The site on this target, a Paracoccus protein containing the C-terminal domain of the chromosomal replication initiator DnaA, posed a problem of mixed chemistry. Its helices present small and branched nonpolar side chains among arginines and aspartates, so a binder has to cover greasy surface while leaving the neighbouring charges with partners or with water.

Target sequence: MTPAQIEEARAIAAQPGRAAVMRAIRDVSAQSGVPVGAIMGHDRRPRIVAARHLAMRVAHDAGVPLAEIGRVMGRDHTSVMHAVRKSPIRTEVRG

Starting design, an 84-residue minibinder: MSEEDKRLLRIAKRLLREARRKAKKSKKARKLLKKMEKIVEEAERTGKLTKPIIIRHLVYLQEIIDFADKPEEFDKYEKDFEGW

Backbone model:
């Protein structure tokens, strides 16, 4: 298979997305010093919350649906949505 | 630059815009934003992304975004900021 064909097959197979979420968590953990368990847990300290939200953004940008990110990380999809969306204070009209 | 690197750079640009908007209340945040802007510009210019550095900076930018309404929280990282 060409590299492009491999990428397409992975995009199709990534609908569950667990591996992409775990990769994002590991990448953020390794570089931030926040343990994987803390990112996936319920610690509310600002650095840990930020690492958790960044992992969600990275996974979402890789194509994982918000609901699946929430399932993997034990979070409500609304919480995930806020982490990957712009602030509620500003709403942009997409144009 | 790999597709993953391009995605990280796109995220960095988005986070910079959001953090810049929210960070007007904090000198520490503005200094971090300037540093991150230089890093993103260098990555675009050279085509080389230093993934560990970018991800670490993205965590701090995300923290600014998450806690902008509580400026005392991101001011707590003055020691970490001094180390950059």
């Amino acid at each position: 298979m060409t590299p492009a064909q491999i990428e397409e097959a992975r995009a199709i197979a990534a609908q569950p997305g667990r591996a992409a979420v775990m990769r994002a968590i590991r990448d953020v953990s390794a570089q931030s010093g926040v343990p994987v368990g803390a990112i996936m847990g319920h610690d509310r300290r600002p650095r840990i919350v930020a690492a958790r939200h960044l992992a969600m953004r990275v996974a979402h940008d890789a194509g994982v649906p918000l609901a699946e990110i929430g399932r993997v990380m034990g979070r409500d999809h609304t919480s995930v949505m806020h982490a990957v969306r712009k602030s509620p204070i500003r709403t942009e009209v997409r144009g | 630059m790999s597709e993953e690197d391009k995605r990280l750079l796109r995220i960095a640009k988005r986070l910079l815009r959001e953090a810049r908007r929210k960070a007007k209340k904090s000198k520490k945040a503005r200094k971090l934003l300037k540093k991150m802007e230089k890093i993103v510009e260098e990555a675009e210019r050279t085509g080389k992304l230093t993934k560990p550095i970018i991800i670490r900076h993205l965590v701090y930018l995300q923290e600014i975004i998450d806690f902008a309404d509580k400026p005392e929280e991101f001011d707590k990282y003055e020691k970490d900021f001094e180390g950059w």

All structures and outcomes described here came from computation, and none was measured in the laboratory.

In the starting model, the binder's first helix ran past target Arg57, Val58 and Asp61. Its third helix reached from target Asp27 and Gln31, across Leu54, to Pro46 and Val49. Each candidate was made from the best design so far and judged against it, and its changes were carried forward only if it did better.

## Candidate 1: F67R

F67R made the modelled interaction much weaker. Binder Phe67, at the end of the third helix, had rested against target Pro46 and Val49. The candidate could not be placed reliably on the target, so its new contacts were unknown, but a charged guanidinium group was probably a poor substitute for a ring on this nonpolar patch.

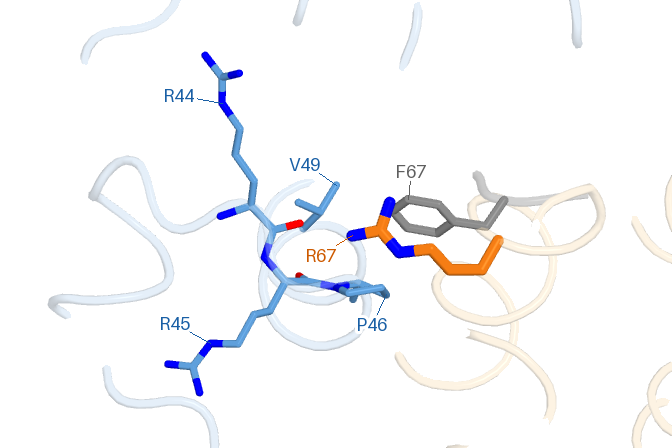
F67R laid onto the earlier design's pose near target Pro46 and Val49, with the old side chain in gray, the new one in orange and target residues in blue. Here and below, any dashes link polar atoms that lie close in one sampled model; the text counts only contacts that most of the models share.

## Candidate 2: V59R/Q62A

With V59R/Q62A, the modelled interaction became far weaker. In the binder's third helix, Val59 had touched target Ser32, while Gln62 lay against target Ala50 and His53 and hydrogen-bonded to Arg57. No dependable complex emerged. Arginine may have been too large for the valine's space, and an alanine side chain cannot form that hydrogen bond, but the two effects were not separated.

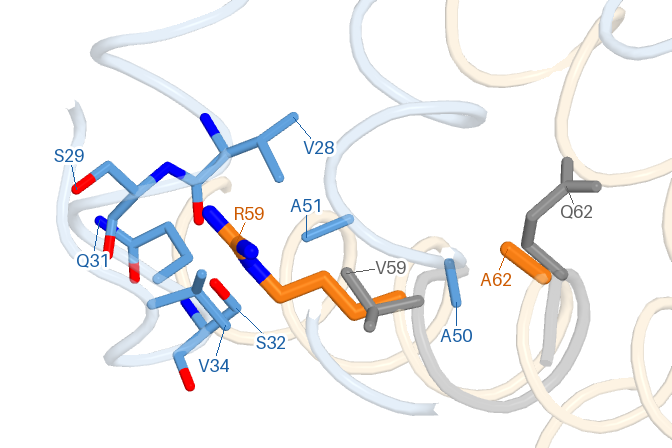
V59R/Q62A superimposed on the earlier pose, with target residues including Ser32, Ala50 and Ala51.

## Candidate 3: R7K/F67Q

The pair R7K/F67Q greatly weakened the modelled interaction. Binder Arg7, in the first helix, had leaned on target Asp61, and lysine preserved its charge. Glutamine replaced the ring covering target Pro46 and Val49 with a polar amide. That seemed the likelier cause given F67R, although the binder's placement was uncertain and R7K was never tried alone.

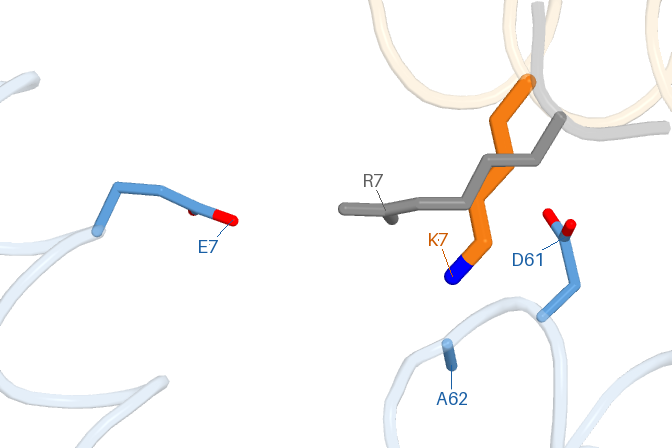
R7K overlaid on the earlier pose, beside target Glu7, Asp61 and Ala62.

## Candidate 4: L58K

After L58K, the modelled interaction was much weaker. Binder Leu58, in the third helix, had made a hydrophobic contact with target Leu54. The prediction gave no trustworthy position for the lysine. Taking the leucine's place would presumably have drawn its charged amine out of water to face a side chain that could not compensate for it.

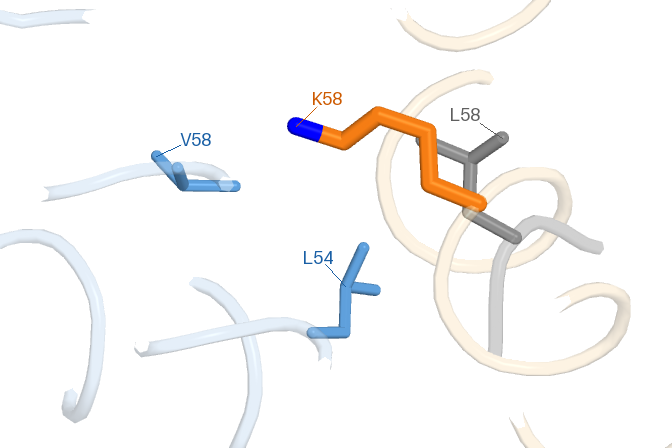
L58K set onto the earlier pose, with target Leu54 and Val58.

## Candidate 5: Q62I

Q62I led to a far weaker modelled interaction. Binder Gln62 had combined close contact with target Ala50 and His53 and a hydrogen bond to Arg57. Isoleucine has no polar tip and branches close to the backbone, so it may have spoiled both the bond and the fit. The resulting complex was too uncertain to show which mattered more.

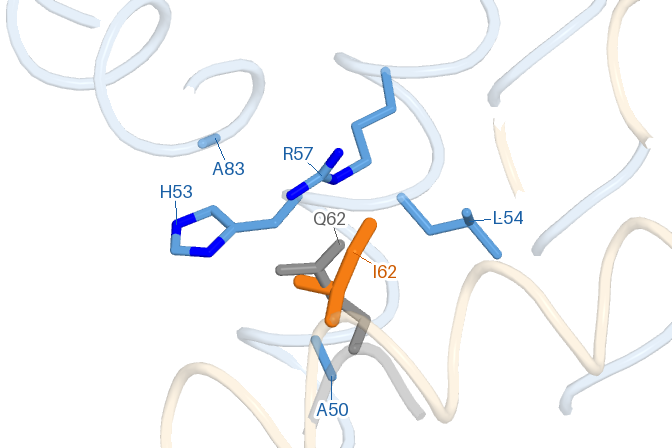
Q62I laid onto the earlier pose among target Ala50, His53, Leu54 and Arg57.

## Candidate 6: F67I

With F67I, the modelled interaction weakened sharply. The binder, whose Phe67 had covered target Pro46 and Val49, no longer had a well-defined position. Since isoleucine is also nonpolar, hydrophobicity alone appeared insufficient here. Aromatic faces often stack well against proline, and a shorter, branched side chain probably could not reproduce that fit.

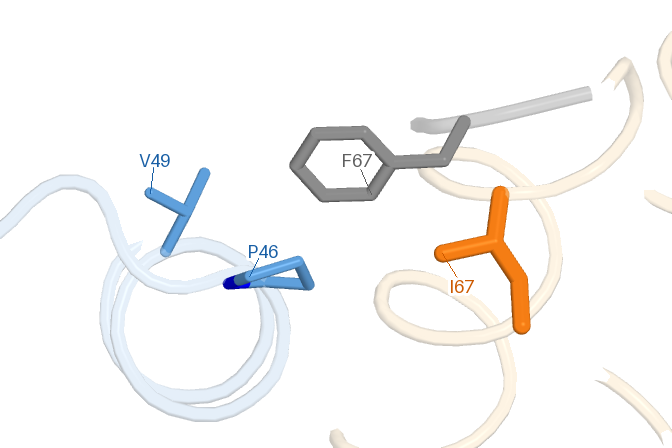
F67I superimposed on the earlier pose, next to target Pro46 and Val49.

## Candidate 7: R7H/F67M

R7H/F67M left the modelled interaction weaker, with no reliable geometry for the new side chains. Histidine is shorter than the binder arginine that had reached target Asp61, and is mostly uncharged. The loss was smaller than with the preceding replacements of binder Phe67, perhaps because flexible, nonpolar methionine could partly cover target Pro46 and Val49. The accompanying change made that reading tentative.

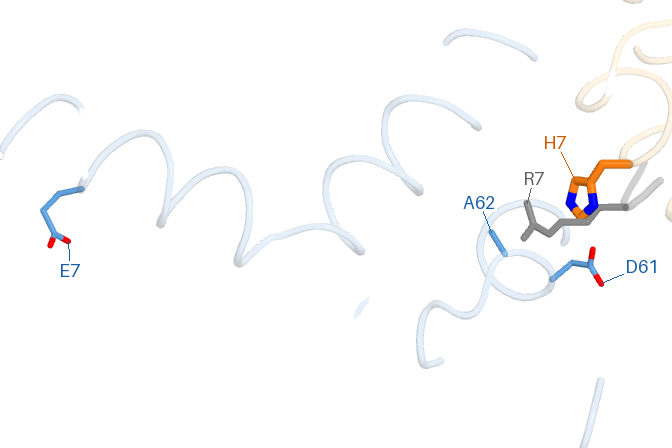
R7H in close-up with target Glu7, Asp61 and Ala62.

## Candidate 8: P52Q/F67I

The combination P52Q/F67I gave a much weaker modelled interaction. Binder Pro52, in the loop before the third helix, had sat against target Gln31, and glutamine may have loosened that loop. The docking was unresolved, however, and F67I alone had already caused a large loss, so little could be learned about the proline.

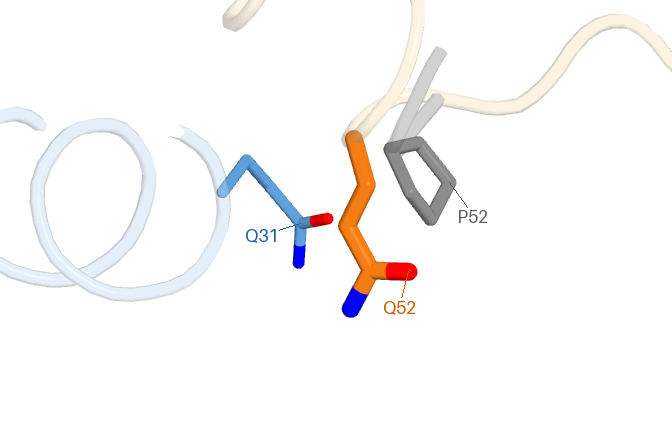
P52Q overlaid on the earlier pose beside target Gln31.

## Candidate 9: I11H

I11H weakened the modelled interaction by a wide margin. From the first helix, binder Ile11 had nestled against target Val58 and Asp61. Where the histidine would sit could not be established, but its flat, polar ring was plausibly a poorer partner for the valine than an aliphatic side chain.

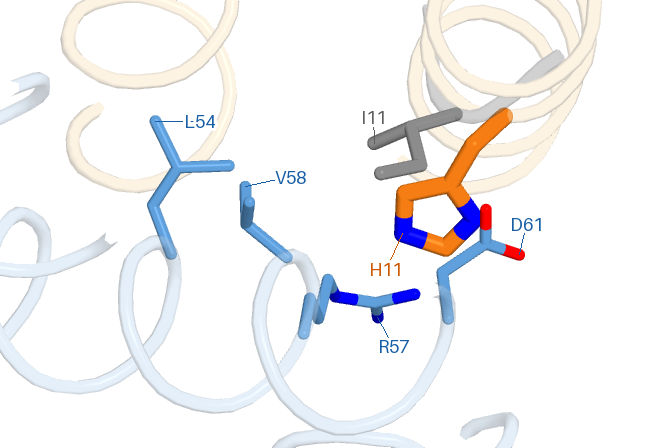
I11H set onto the earlier pose, with target Leu54, Arg57, Val58 and Asp61.

## Candidate 10: D69A

Following D69A, the modelled interaction became much weaker. Binder Asp69 lay in the loop after the third helix and had no persistent contact with the target, and the alanine candidate found no convincing placement. The contacts did not explain the loss. One possibility was that the aspartate helped to shape the binder's own loop.

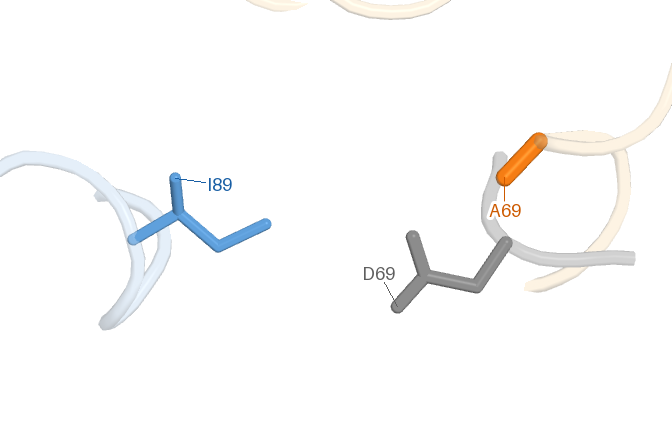
D69A laid onto the earlier pose, with target Ile89.

## Candidate 11: L15V/D66H

L15V/D66H produced a far weaker modelled interaction and an ill-defined complex. Binder Leu15, in the first helix, had lain along target Arg57, while binder Asp66, in the third, hydrogen-bonded to target His53. Valine has less reach than leucine and favors helices less, and histidine replaced a compact carboxylate with a bulkier ring. Either change could have been responsible.

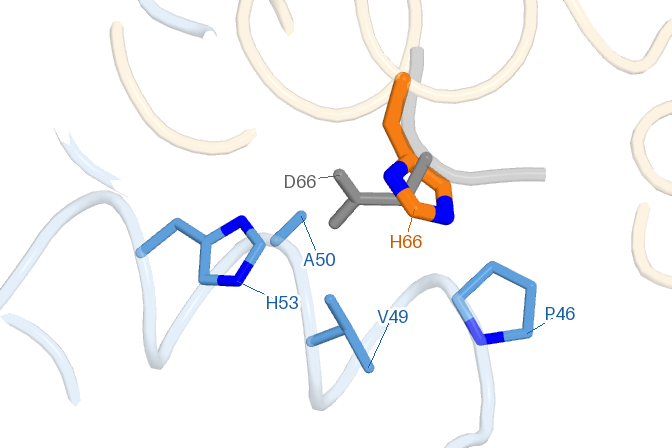
D66H in close-up with target Pro46, Val49, Ala50 and His53.

## Candidate 12: R7K/D66T

Under R7K/D66T, the modelled interaction got weaker. Lysine retained a positive charge at the position facing target Asp61, but threonine's short, neutral side chain may have been unable to keep the aspartate's hydrogen bond to target His53. The new contacts could not be read with confidence, and neither change was isolated. The starting sequence remained the best design so far.

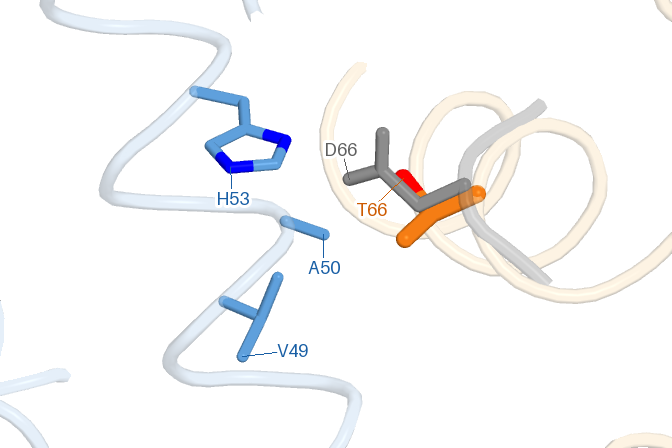
D66T shown with target Val49, Ala50 and His53.

## Candidate 13: R21E/I54K

R21E/I54K made the modelled interaction much stronger, and both changes were carried forward. Binder Arg21, in the first helix, had grazed target Arg90, whereas Glu21 made no lasting target contact. Just before the third helix, binder Ile54 had lacked a regular partner on the target, and Lys54 only brushed target Gln31.

Elsewhere, binder Glu18 gained contact with target Arg85, and binder Glu4 no longer sat close to the like charge of target Asp27. The salt bridge from binder Lys51 to that aspartate also disappeared, as did the contact of binder Pro52 with target Gln31. Relief of charge repulsion may have helped, as may a polar residue in the loop, but neither change could be credited alone.

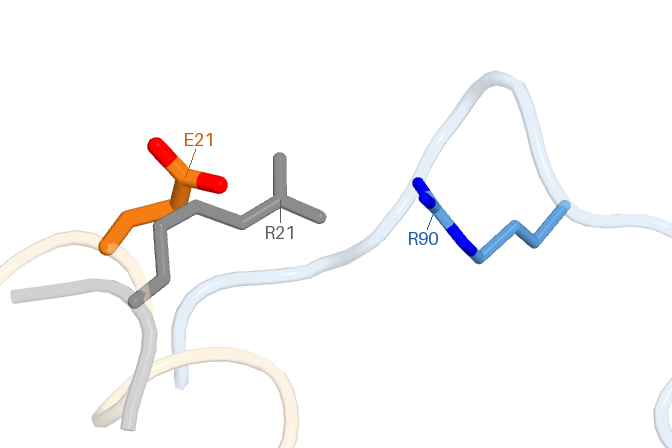
R21E in close-up with target Arg90.

## Candidate 14: L58Y

Adding L58Y to the new best design so far left the modelled interaction far weaker. Binder Leu58 had still been seated against target Leu54, and with tyrosine the arrangement of the two proteins became doubtful. Together with L58K, this suggested a space suited to a medium-sized aliphatic group, with little tolerance for extra length or a polar tip.

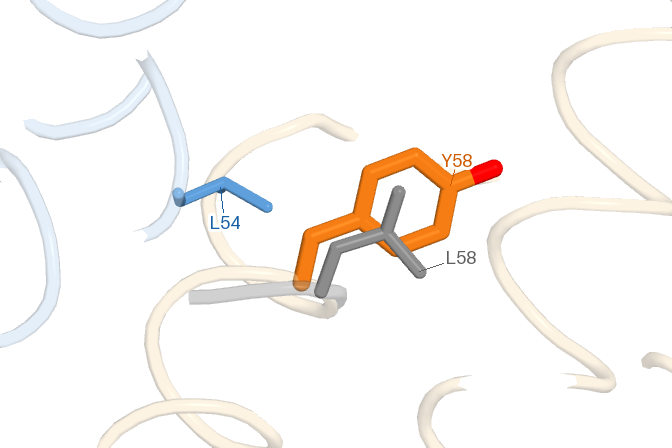
L58Y shown beside target Leu54.

## Candidate 15: Q62E/F67R

With Q62E/F67R, the modelled interaction was greatly weakened, and no clear binding mode remained. Binder Gln62 had contacted target Ala50, His53 and Leu54 and hydrogen-bonded to Arg57. Glutamate might pair with that arginine, though at the cost of partly burying a charge. Its own effect could not be judged, because F67R removed the ring from target Pro46 and Val49 and had been very damaging alone.

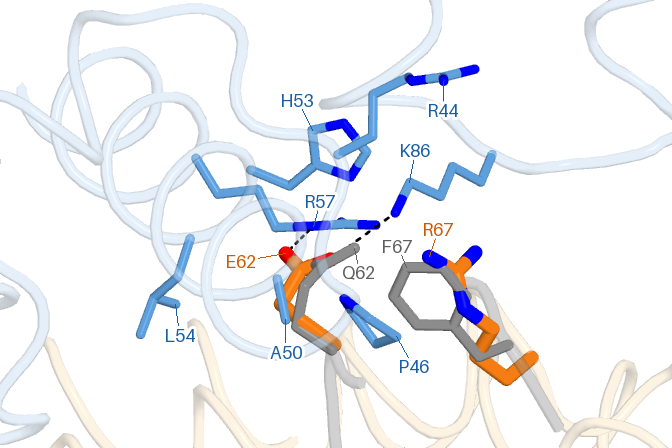
Q62E/F67R with target residues including Pro46, Ala50, His53, Leu54 and Arg57.

## Candidate 16: R56H

R56H resulted in a much weaker modelled interaction. Binder Arg56, early in the third helix, had only skimmed target Gln31, and histidine did the same, so the contacts offered no explanation. Arginine's charge or its greater preference for helices may have mattered.

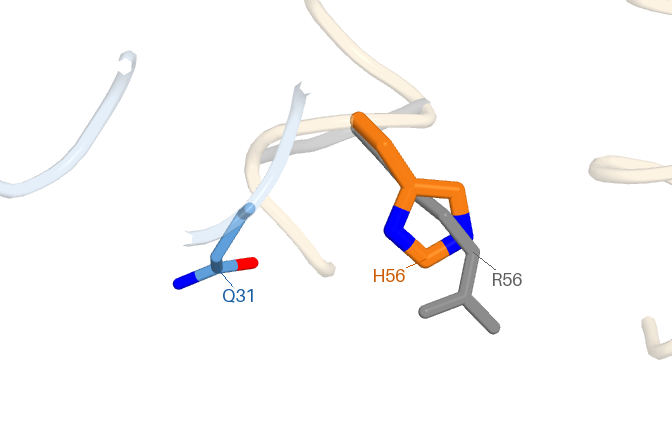
R56H in close-up with target Gln31.

## Candidate 17: I55L

With I55L, the modelled interaction grew stronger, and the change was kept. Binder Ile55, at the start of the third helix, had fitted against target Asp27, Val28 and Gln31, with a backbone hydrogen bond to Gln31. Leucine kept the same neighbours without that bond, and binder Tyr60 regained the contact with target Arg47 seen in the starting design. Moving the side chain's branch away from the backbone may have let the helix settle more comfortably.

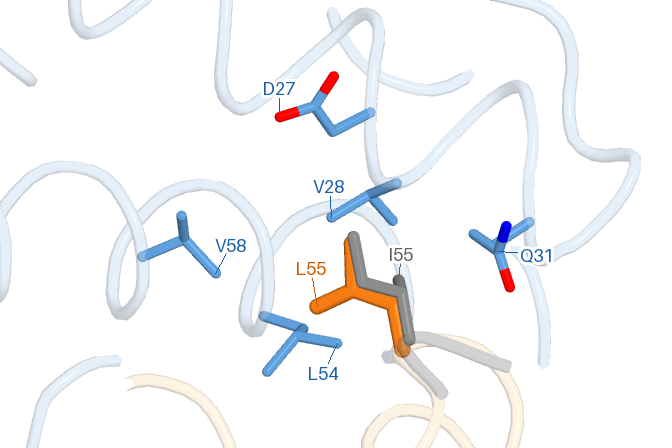
I55L among target Asp27, Val28, Gln31, Leu54 and Val58.

## The best design overall

Candidate 17, carrying R21E/I54K/I55L, was the best of the series. Its modelled interaction was much stronger than that of the starting design, and its interface was predicted with confidence.

Final sequence: MSEEDKRLLRIAKRLLREAREKAKKSKKARKLLKKMEKIVEEAERTGKLTKPIKLRHLVYLQEIIDFADKPEEFDKYEKDFEGW

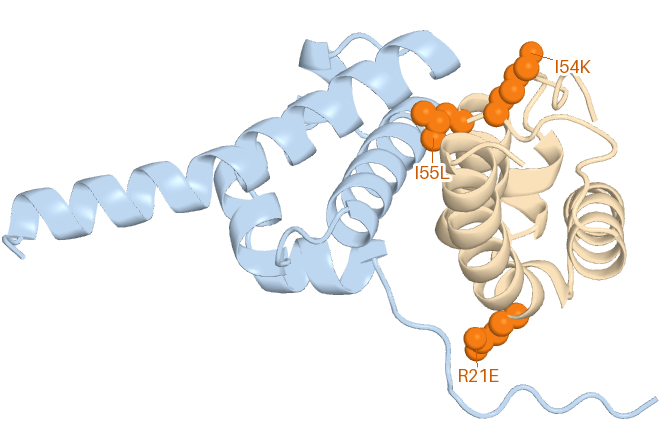
The whole final complex, with the target in pale blue, the binder in pale orange and the R21E/I54K/I55L side chains as orange spheres.

## What the target wants from a binder

The predictions favored a third helix with closely fitted nonpolar side chains: leucine at binder position 55 against target Asp27, Val28 and Gln31, leucine at 58 against target Leu54, and phenylalanine at 67 over target Pro46 and Val49. In the final model, binder Val59 also met target Ala50, Ala51 and Leu54.

Polar partners lay alongside these. Glutamine was favored at binder position 62, where it both filled space and hydrogen-bonded to target Arg57. Binder Asp66 bonded to target His53, although it was only varied together with other positions. From the first helix, binder Ile11 covered target Val58 and binder Leu15 lay along target Arg57. Salt bridges joined binder Arg10, Glu18 and Glu63 to target Asp61, Arg57 and Arg47 respectively, but these binder positions were never varied.

The predictions disfavored positive charge at binder positions 58 and 67, tyrosine at 58, histidine at 11, and isoleucine at 62 or 67. They also favored keeping binder Arg56 and Asp69, whose importance was not evident from their contacts. At the rim, they preferred the binder pair Glu21 and Lys54 to the original arginine and isoleucine, possibly because like charges no longer faced each other.